# Refining an antibody Fv against KlcA

The starting design is an antibody Fv that sits across a helical face of KlcA, an antirestriction protein from Escherichia coli, and reaches the neighbouring loop and strands.

Target sequence: MNTQDQPVTASLVAEAQRLDFLPTYFGPRLMMRGEALVYAWLRRLCERYNGAYWHYYTLSDGGFYLAPDLAERLEIEVDGNGFRGELSADAAGIVATLFALGQLAAEIAGTDAADALIDRYHFLRGFAAGHPEAAAIYRAID

Starting design: VH: QVQLVQSGAEVKKPGASVKVSCKASGYTFTSYTMNWVRQAPGQGLEWMGEIKKRSGVTYYDEKFQGRVTMTRDTSISTAYMELSRLRSDDTAVYYCARSKGNWDESFDYWGQGTTVTVSS VL: DIQMTQSPSFLSASVGDRVTITCRASQSVLNELAWYQQKPEKAPKRLIYKASSLQSGVPSRFSGSGSGTEFTLTISSLQPEDFATYYCQQGFMVPFTFGQGTKLEIK

Folding the sequences together gives this model.
């Protein structure tokens, strides 16, 4: 028996395609709020974060995430579940995007737009299971 | 019983520097971020910057970058704000104010204010 | 920078009146909005944080509402001690910014 699950891959969005990313994944009505939530969540999670350029990533299953262009590992603190640990900037971006998607979907619960965001959330959460830092990511979002 | 007690009023000449202190009591000093906010006579409130609770990392509003330094001495629960190259439009009341940190950036306790007058 | 604009800048009202003050952000600040009361020659006092949470010790006649870009402070029955200047403040993105203030005067 051969199970043919294709691995979910992340692709960096090139400069020429950046303008379409936020409207595609958050929708044009929610893109400003969605982007703001991602940045606010990383700021909440990471005391040393003081702004950065952000990379956009698309996932082959229809998910997405944002990650700051930072070389250092980031100390992440989650007040509600007591998590404290160091993550790469890529993993921290995944965590911040998951928190932002969850919060935005809850704020607009009961709409078609919320259903789309819930799908994006589950795609990204599934991608995180294969990430080198999966254990820390899942503890942060628990 | 949370208190933030600031140093007294200062009168300075243009070009000088001023250093305002803010002594905290009634709470664990390193559990809250310290902020500095000023208010020119008859004007509104203006956030100047913060020194973060755990790391001591500072962020300054761009308009003060290069002129302001925020520091702290955790052994005596005291925060400091130094503003250099003073101008007459730096005349204001300077407040220290604490926040819970990144999870709530509003200011629940304020110092009494320190009046800084810059005149020729 | 996120600009915070209050309306009105001045408000004249009588004891017992219901008063509303609005605050508009130039971009979304989520629920990261606080309201302060300031009396002459005194430090500001926080009334509301996180848009709608009442600070301990603040009378229940004060309430806050809103999210995103539009926020309201309501005083349900104005008392003599409520005549002051009121400020909104966003805590979402540095630099943190205040509204220009609303001076509430007795009629």
């Amino acid at each position: 028996m051969n199970t043919q699950d294709q691995p979910v891959t992340a692709s960096l969005v090139a400069e020429a395609q950046r303008l379409d990313f936020l409207p595609t994944y958050f929708g044009p009505r929610l893109m400003m709020r969605g982007e703001a939530l991602v940045y606010a969540w990383l700021r909440r999670l990471c005391e040393r974060y003081n702004g950065a350029y952000w990379h956009y990533y698309t996932l082959s299953d229809g998910g997405f995430y944002l990650a700051p262009d930072l070389a250092e590992r980031l100390e992440i603190e989650v007040d509600g579940n007591g998590f404290r640990g160091e993550l790469s900037a890529d993993a921290a971006g995944i965590v911040a995007t998951l928190f932002a998607l969850g919060q935005l979907a809850a704020e607009i619960a009961g709409t078609d737009a919320a259903d789309a965001l819930i799908d994006r959330y589950h795609f990204l959460r599934g991608f995180a299971a294969g990430h080198p830092e999966a254990a820390a990511i899942y503890r942060a979002i628990d | 019983q949370v208190q933030l007690v600031q140093s007294g009023a200062e009168v300075k000449k243009p070009g000088a520097s001023v250093k305002v202190s803010c002594k905290a009591s009634g709470y664990t000093f390193t559990s809250y971020t310290m902020n500095w906010v000023r208010q020119a006579p008859g004007q509104g409130l203006e956030w100047m910057g913060e020194i973060k609770k755990r790391s001591g990392v500072t962020y300054y509003d761009e308009k003060f970058q290069g002129r302001v330094t925020m520091t702290r001495d955790t052994s005596i629960s005291t925060a400091y704000m130094e503003l250099s190259r003073l101008r007459s439009d730096d005349t204001a009341v300077y407040y220290c104010a604490r926040s819970k940190g990144n999870w709530d950036e509003s200011f629940d306790y304020w110092g009494q204010g320190t009046t800084v007058t810059v005149s020729s | 920078d996120i600009q915070m604009t209050q309306s009105p800048s001045f408000l004249s009202a009588s004891v017992g009146d219901r008063v509303t003050i609005t605050c508009r952000a130039s971009q979304s600040v989520l629920n990261e909005l606080a309201w302060y009361q300031q009396k002459p020659e005194k430090a500001p006092k926080r009334l509301i944080y996180k848009a709608s949470s009442l600070q301990s010790g603040v009378p229940s006649r004060f309430s806050g509402s809103g999210s995103g870009t539009e926020f309201t402070l309501t005083i349900s029955s104005l008392q003599p001690e409520d005549f002051a200047t009121y400020y909104c403040q966003q805590g979402f993105m540095v630099p943190f910014t205040f509204g220009q203030g609303t001076k509430l005067e007795i009629k």

Antibody residues are marked HC (heavy chain) or LC (light chain), and unmarked residues belong to the target. Numbering is sequential along each chain. All structures and binding effects described here come from computation, and none has been measured.

At the centre of the site, the target's R43 forms salt bridges with HC E50 and HC E105, while R44 pairs with LC E32. CDR-H2 follows the loop containing E47, R48 and N50. From CDR-H3, HC W103 nestles among W41, R44, V78 and D79. Along the helix, LC L30 rests on L37 and LC F92 on A40.

## CDR-H3 beside the helix end

The HC N102E variant is about level with the parent sequence by the score. Asparagine hydrogen-bonds to the R43 backbone and lies against R44, whereas glutamate leans on E47 and brings its negative charge near E77. New contacts elsewhere, HC W103 with E77 and LC Q27 with R33, may offset that repulsion. The substitution is not kept.

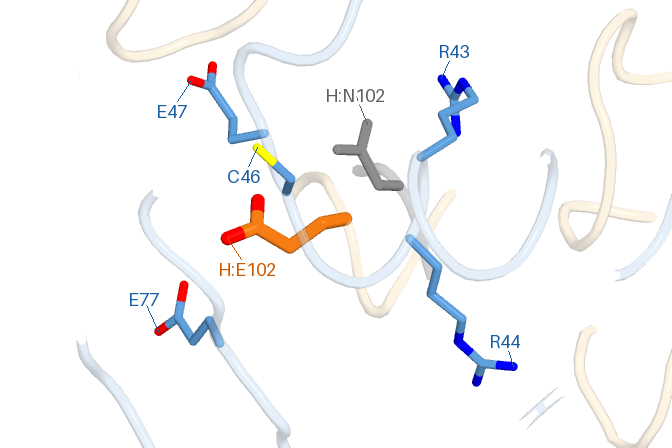
HC N102E, with the old side chain in gray, the new one in orange and target residues including R43, R44, E47 and E77 in blue. These views use one predicted model apiece and draw its polar contacts as dashes; some don't hold up in repeat predictions, and the text doesn't count them.

HC N102R leaves predicted binding essentially unchanged. Arginine keeps contact with R43 and R44 and adds salt bridges to E77 and D79, a natural match of charges. However, the pose shifts and HC W103 loses its hydrogen bond to the R44 backbone, so gains and losses may cancel. Asparagine stays.

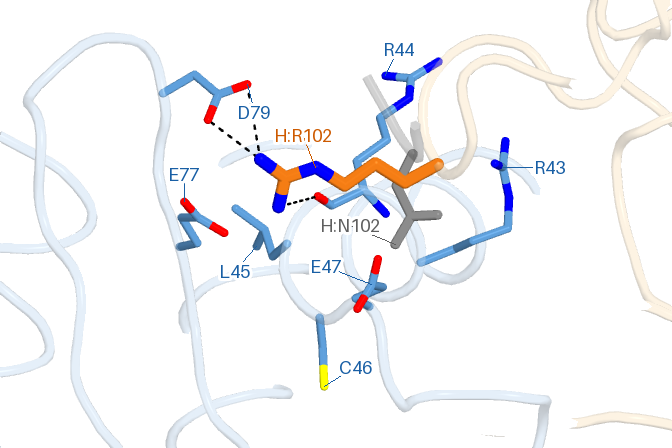
HC N102R among target residues R43, R44, E77 and D79.

## The helix face and the E47 loop

LC L30I is predicted to diminish binding. Both isomers touch L37, so the local contact does not explain the result. Elsewhere, some salt bridges form while the one between HC E105 and R43 disappears, showing that even a conservative substitution can alter distant parts of a model.

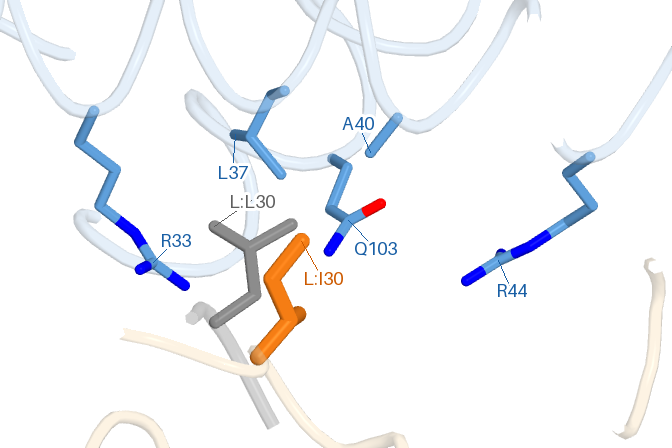
LC L30I beside target residues R33, L37, A40 and Q103.

By the score, HC R54H is inferior to the parent sequence. Arginine forms a salt bridge with E77, although it sits near the positive R84. Histidine keeps the backbone hydrogen bond to E47 and bonds to R84, but gives up E77. Losing that acidic partner may cost more than relieving the repulsion returns.

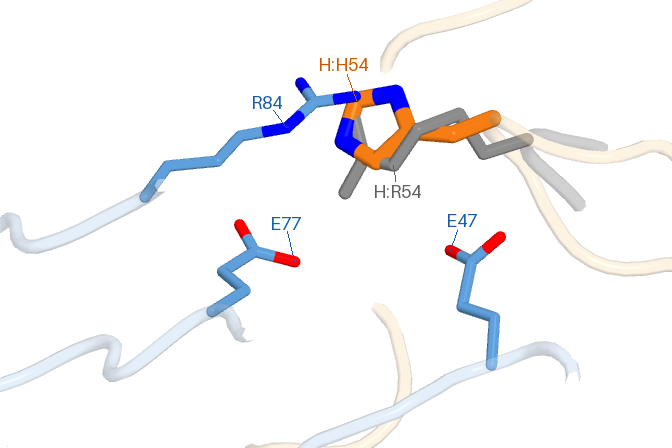
HC R54H with target residues E47, E77 and R84.

The LC F92Y substitution is expected to diminish binding. Tyrosine preserves phenylalanine's contact with A40 and adds hydrogen bonds to the A36 backbone and, through its own backbone, to R43. Meanwhile, CDR-H2 loses some packing against E47 and R48, which may outweigh the local gains.

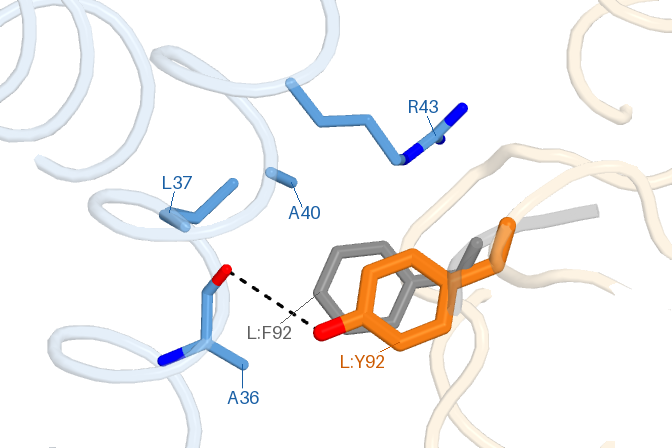
LC F92Y next to target residues A36, L37, A40 and R43.

HC K52H is far inferior by the score. Lysine lies along E47 and donates a hydrogen bond to its backbone, despite the nearby charge of R43. With histidine, the antibody cannot be placed reliably, so there are no new contacts to interpret. A short, mostly neutral ring may be unable to replace the long, flexible donor.

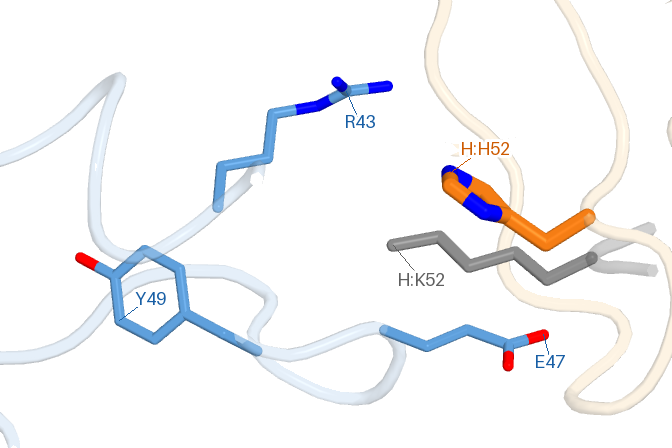
HC K52H with target residues R43, E47 and Y49.

HC R54Y makes little difference to predicted binding and is not adopted. Tyrosine replaces the salt bridge to E77 with a hydrogen bond and lays its ring against E47, E77 and R84. Taken with the histidine variant, this suggests that a polar link to the acidic strand matters more here than positive charge itself.

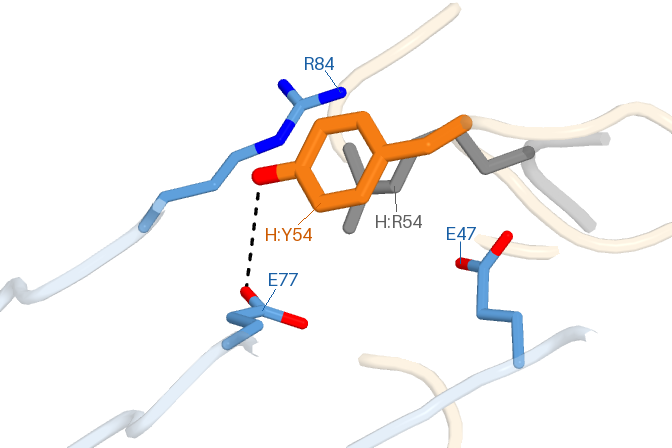
HC R54Y among target residues E47, E77 and R84.

LC L30N is predicted to boost binding. Leucine's nonpolar contact with L37 gives way to a hydrogen bond with Q103, while HC N102 gains a bond to the R44 backbone and HC W103 reaches E77. An amide can pair with glutamine as neither leucine nor isoleucine can, which may explain the preference. LC N30 enters the parent sequence.

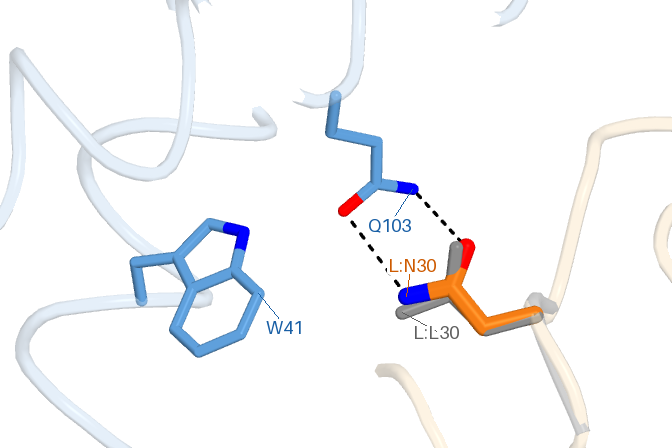
LC L30N near target residues W41 and Q103, with the old binder laid onto the new pose.

## The heavy chain around R44 and E47

Against the updated parent sequence, HC W103H is inferior by the score. Tryptophan now spans W41, R44 and L45 on one side and E77, V78 and D79 on the other. Histidine touches V78 and D79 and bonds to the backbone of E77 and D79, but lets go of the W41 side. Its ring is probably too small to bridge the gap.

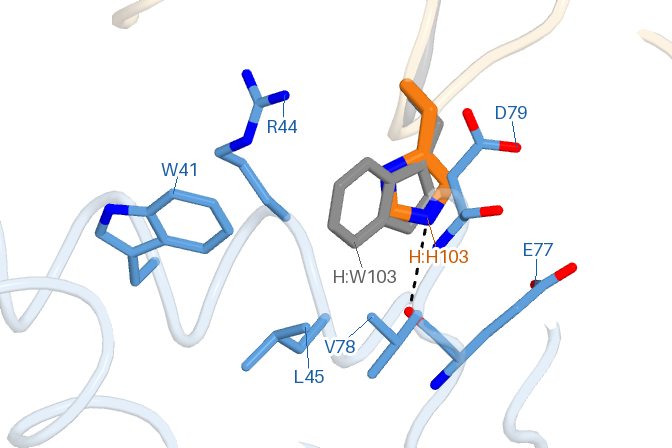
HC W103H amid target residues W41, R44, L45, E77, V78 and D79.

HC K52Y is predicted to diminish binding sharply. Lysine rests on E47 in the parent sequence, whereas the tyrosine variant yields no trustworthy arrangement of the complex. As with histidine, a rigid ring seems a poor substitute for a flexible chain, although the model cannot show why.

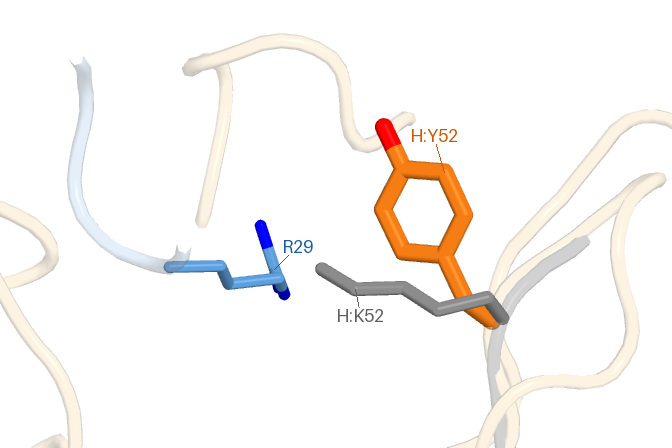
HC K52Y and target residue R29, with the old binder superimposed on the new pose.

HC N102E, now made in the parent sequence carrying LC N30, is far inferior by the score. Asparagine's hydrogen bonds to the backbone of R43 and R44 vanish, and glutamate merely touches R43 in a different pose. A carboxylate cannot donate hydrogen bonds as an amide does, yet this same substitution is neutral in the starting design. Its cost appears to depend on the surrounding sequence and pose.

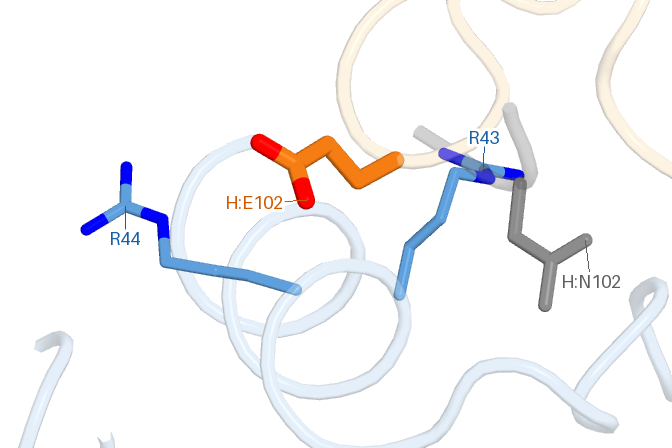
HC N102E by target residues R43 and R44, with the old binder overlaid on the new pose.

With HC W103K, predicted binding diminishes. Lysine makes a salt bridge to D79 but abandons tryptophan's contacts with W41, R44, L45, E77 and V78. Together, the lysine and histidine variants suggest that new polar bonds cannot repay the loss of a broad aromatic surface here.

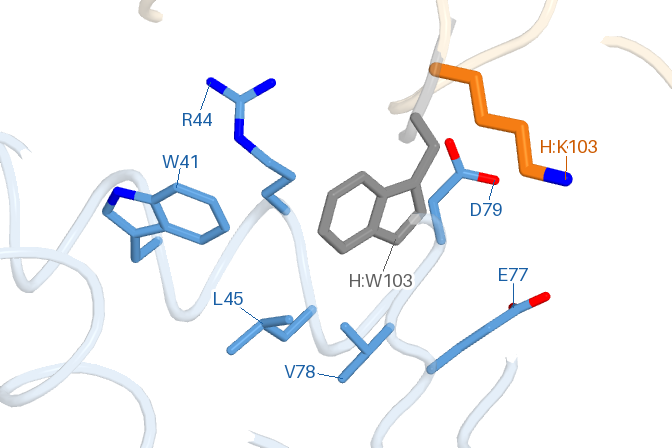
HC W103K with target residues W41, R44, L45, E77, V78 and D79.

## Around R43

HC K52R is slightly superior by the score. Like lysine, arginine lies against E47 and near the charge of R43, but it also packs against R43 and hydrogen-bonds to the backbone of E47 and Y49. It plausibly keeps the flexibility that the rings lack while offering more donors to the loop. The substitution is carried forward.

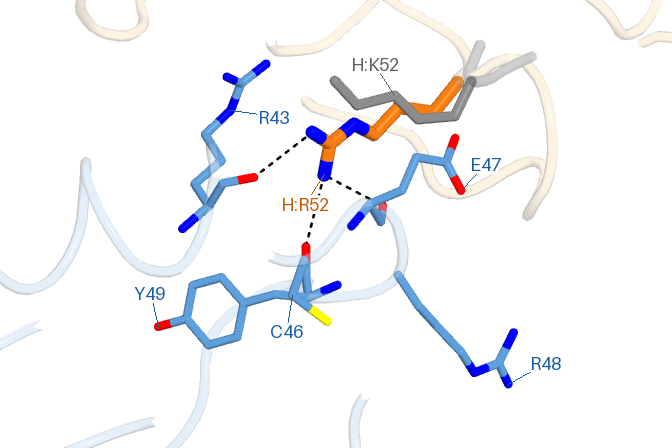
HC K52R alongside target residues R43, C46, E47, R48 and Y49.

The LC V94D substitution is expected to boost binding. Valine only touches R43, whereas aspartate keeps that contact and adds a salt bridge. HC E105 loses its own bridge to R43, and HC R52 and HC N102 lose hydrogen bonds to the target backbone, so the new carboxylate appears well enough placed to outweigh those losses. LC D94 joins the parent sequence.

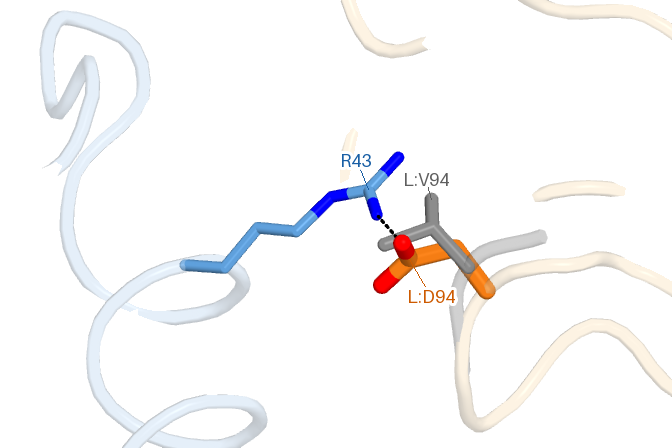
LC V94D beside target residue R43.

## The CDR-H2 and light-chain flanks

HC V57G greatly diminishes predicted binding. Valine covers R48 and N50, while glycine only grazes N50. The salt bridge from HC E50 to R43 and the side-chain hydrogen bond from HC S55 to E47 also go. Glycine removes packing surface and frees the backbone, which may unsettle CDR-H2 as a whole.

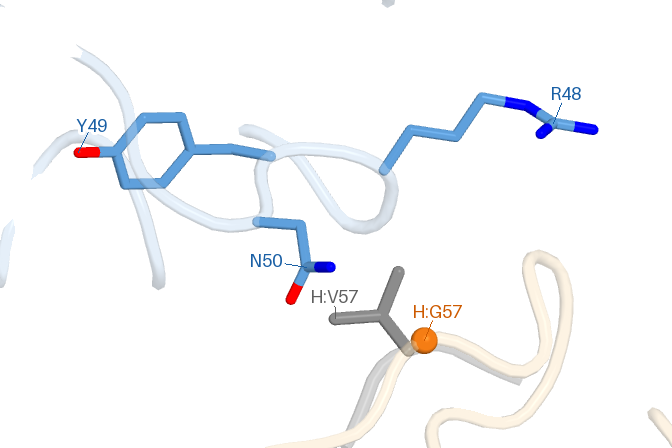
HC V57G near target residues R48, Y49 and N50.

The LC Q27M variant is inferior by the score. Glutamine lies against R33 and hydrogen-bonds to it. Methionine touches both R33 and L37 but makes no such bond. Although the backbone of LC S26 picks up R33, a polar side chain seems the better partner for this arginine.

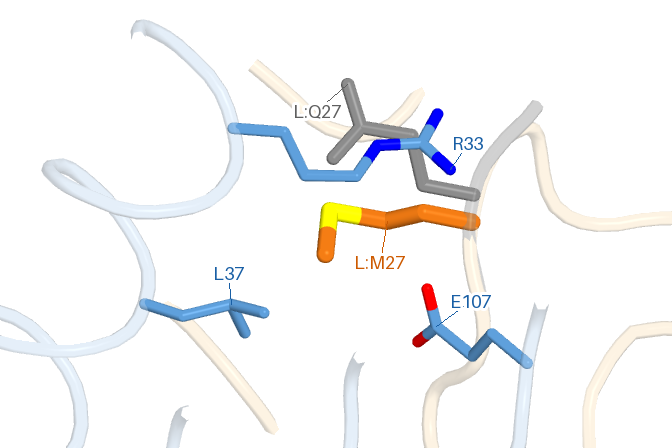
LC Q27M with target residues R33, L37 and E107.

LC F92P is predicted to diminish binding. In the current parent sequence, phenylalanine contacts L37, R44 and Q103, and its backbone hydrogen-bonds to R44. Proline retains only a glancing contact with R44. Lost aromatic surface is a likely cause, and proline's restricted backbone may add to it.

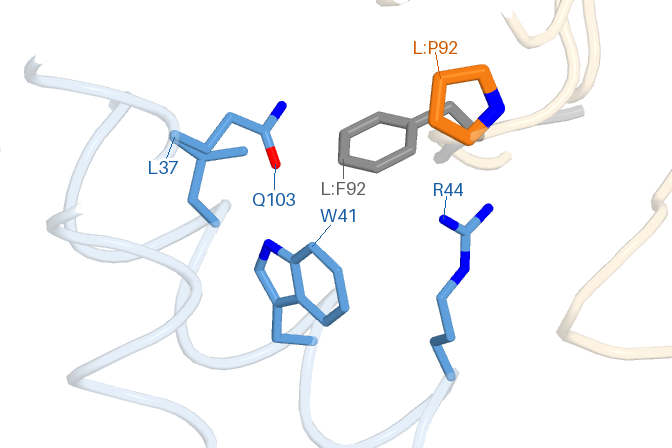
LC F92P among target residues L37, W41, R44 and Q103.

By the score, HC S55W is on a par with the parent sequence. Tryptophan keeps the backbone hydrogen bond to E47 and the contact with R48, trading serine's side-chain bond to E47 for packing against it. The position seems to have room for bulk without rewarding it, and serine remains.

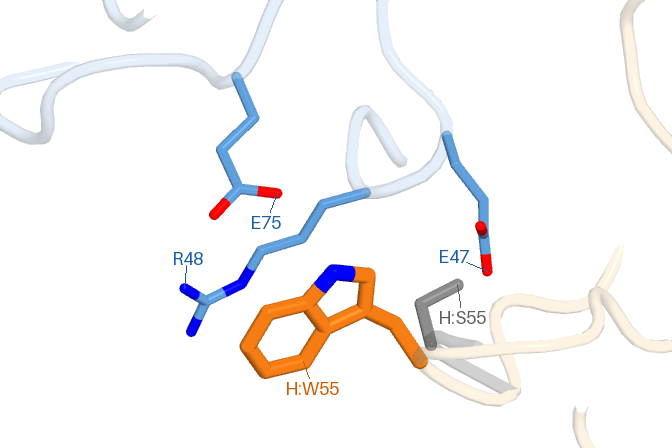
HC S55W next to target residues E47, R48 and E75.

HC R54F is inferior by the score. Arginine's salt bridge now goes to E75, and phenylalanine loses it while preserving the contacts with E47. This fits the earlier variants, though they come from a different parent sequence: tyrosine bonds to a strand glutamate and holds level, whereas histidine and phenylalanine make no such bond and fall behind.

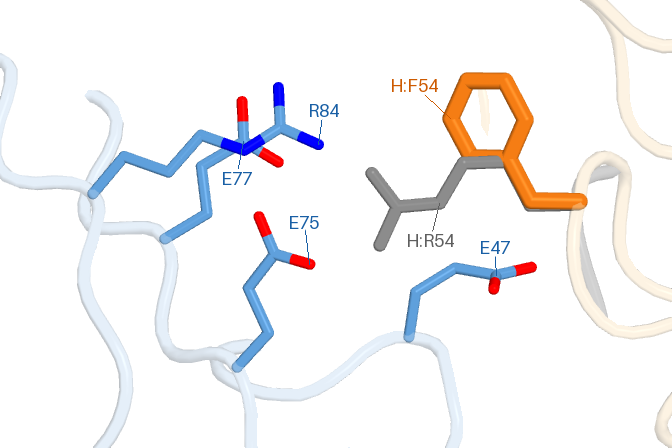
HC R54F with target residues E47, E75, E77 and R84.

## The whole interface

The best design carries LC L30N + HC K52R + LC V94D. It is far superior to the starting design by the score, and its interface is predicted with confidence.

Final design: VH: QVQLVQSGAEVKKPGASVKVSCKASGYTFTSYTMNWVRQAPGQGLEWMGEIRKRSGVTYYDEKFQGRVTMTRDTSISTAYMELSRLRSDDTAVYYCARSKGNWDESFDYWGQGTTVTVSS VL: DIQMTQSPSFLSASVGDRVTITCRASQSVNNELAWYQQKPEKAPKRLIYKASSLQSGVPSRFSGSGSGTEFTLTISSLQPEDFATYYCQQGFMDPFTFGQGTKLEIK

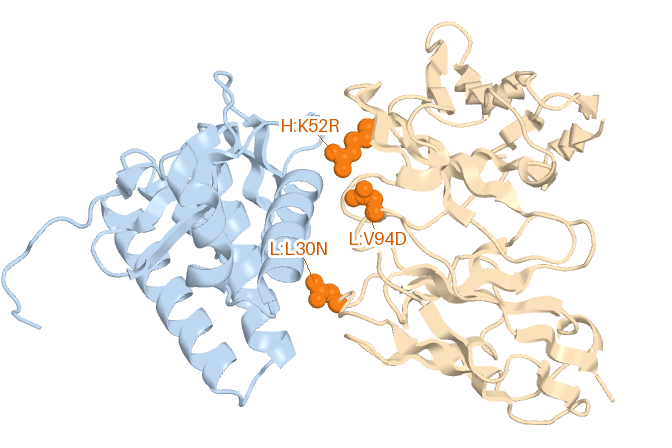
The final complex, with the target in pale blue, the binder in pale orange and the side chains that differ from the start as orange spheres.

Against KlcA, the predictions favor acidic partners for the central arginines: HC E50 and LC D94 for R43, and LC E32 for R44. Beside these charge pairs they favor broad aromatic side chains, with HC W103 reaching from W41 and L45 to V78 and D79, and LC F92 covering L37, R44 and Q103. In CDR-L1, amides are preferred, with LC Q27 bonding to R33 and LC N30 to Q103.

Along the E47 loop, the predictions favor a long, flexible hydrogen-bond donor at HC 52, with arginine slightly ahead of lysine. They also favor a side chain at HC 54 that can bond to E75 or E77, and valine at HC 57 against R48 and N50. HC 55 tolerates a much larger residue, while asparagine at HC 102 is a safer choice than glutamate.

The changes to avoid, by these predictions, are rings at HC 52, glycine at HC 57, smaller polar replacements for HC W103, proline or tyrosine at LC 92, and nonpolar side chains at LC 27 or LC 30. An added hydrogen bond or salt bridge is most promising when the packing around it survives.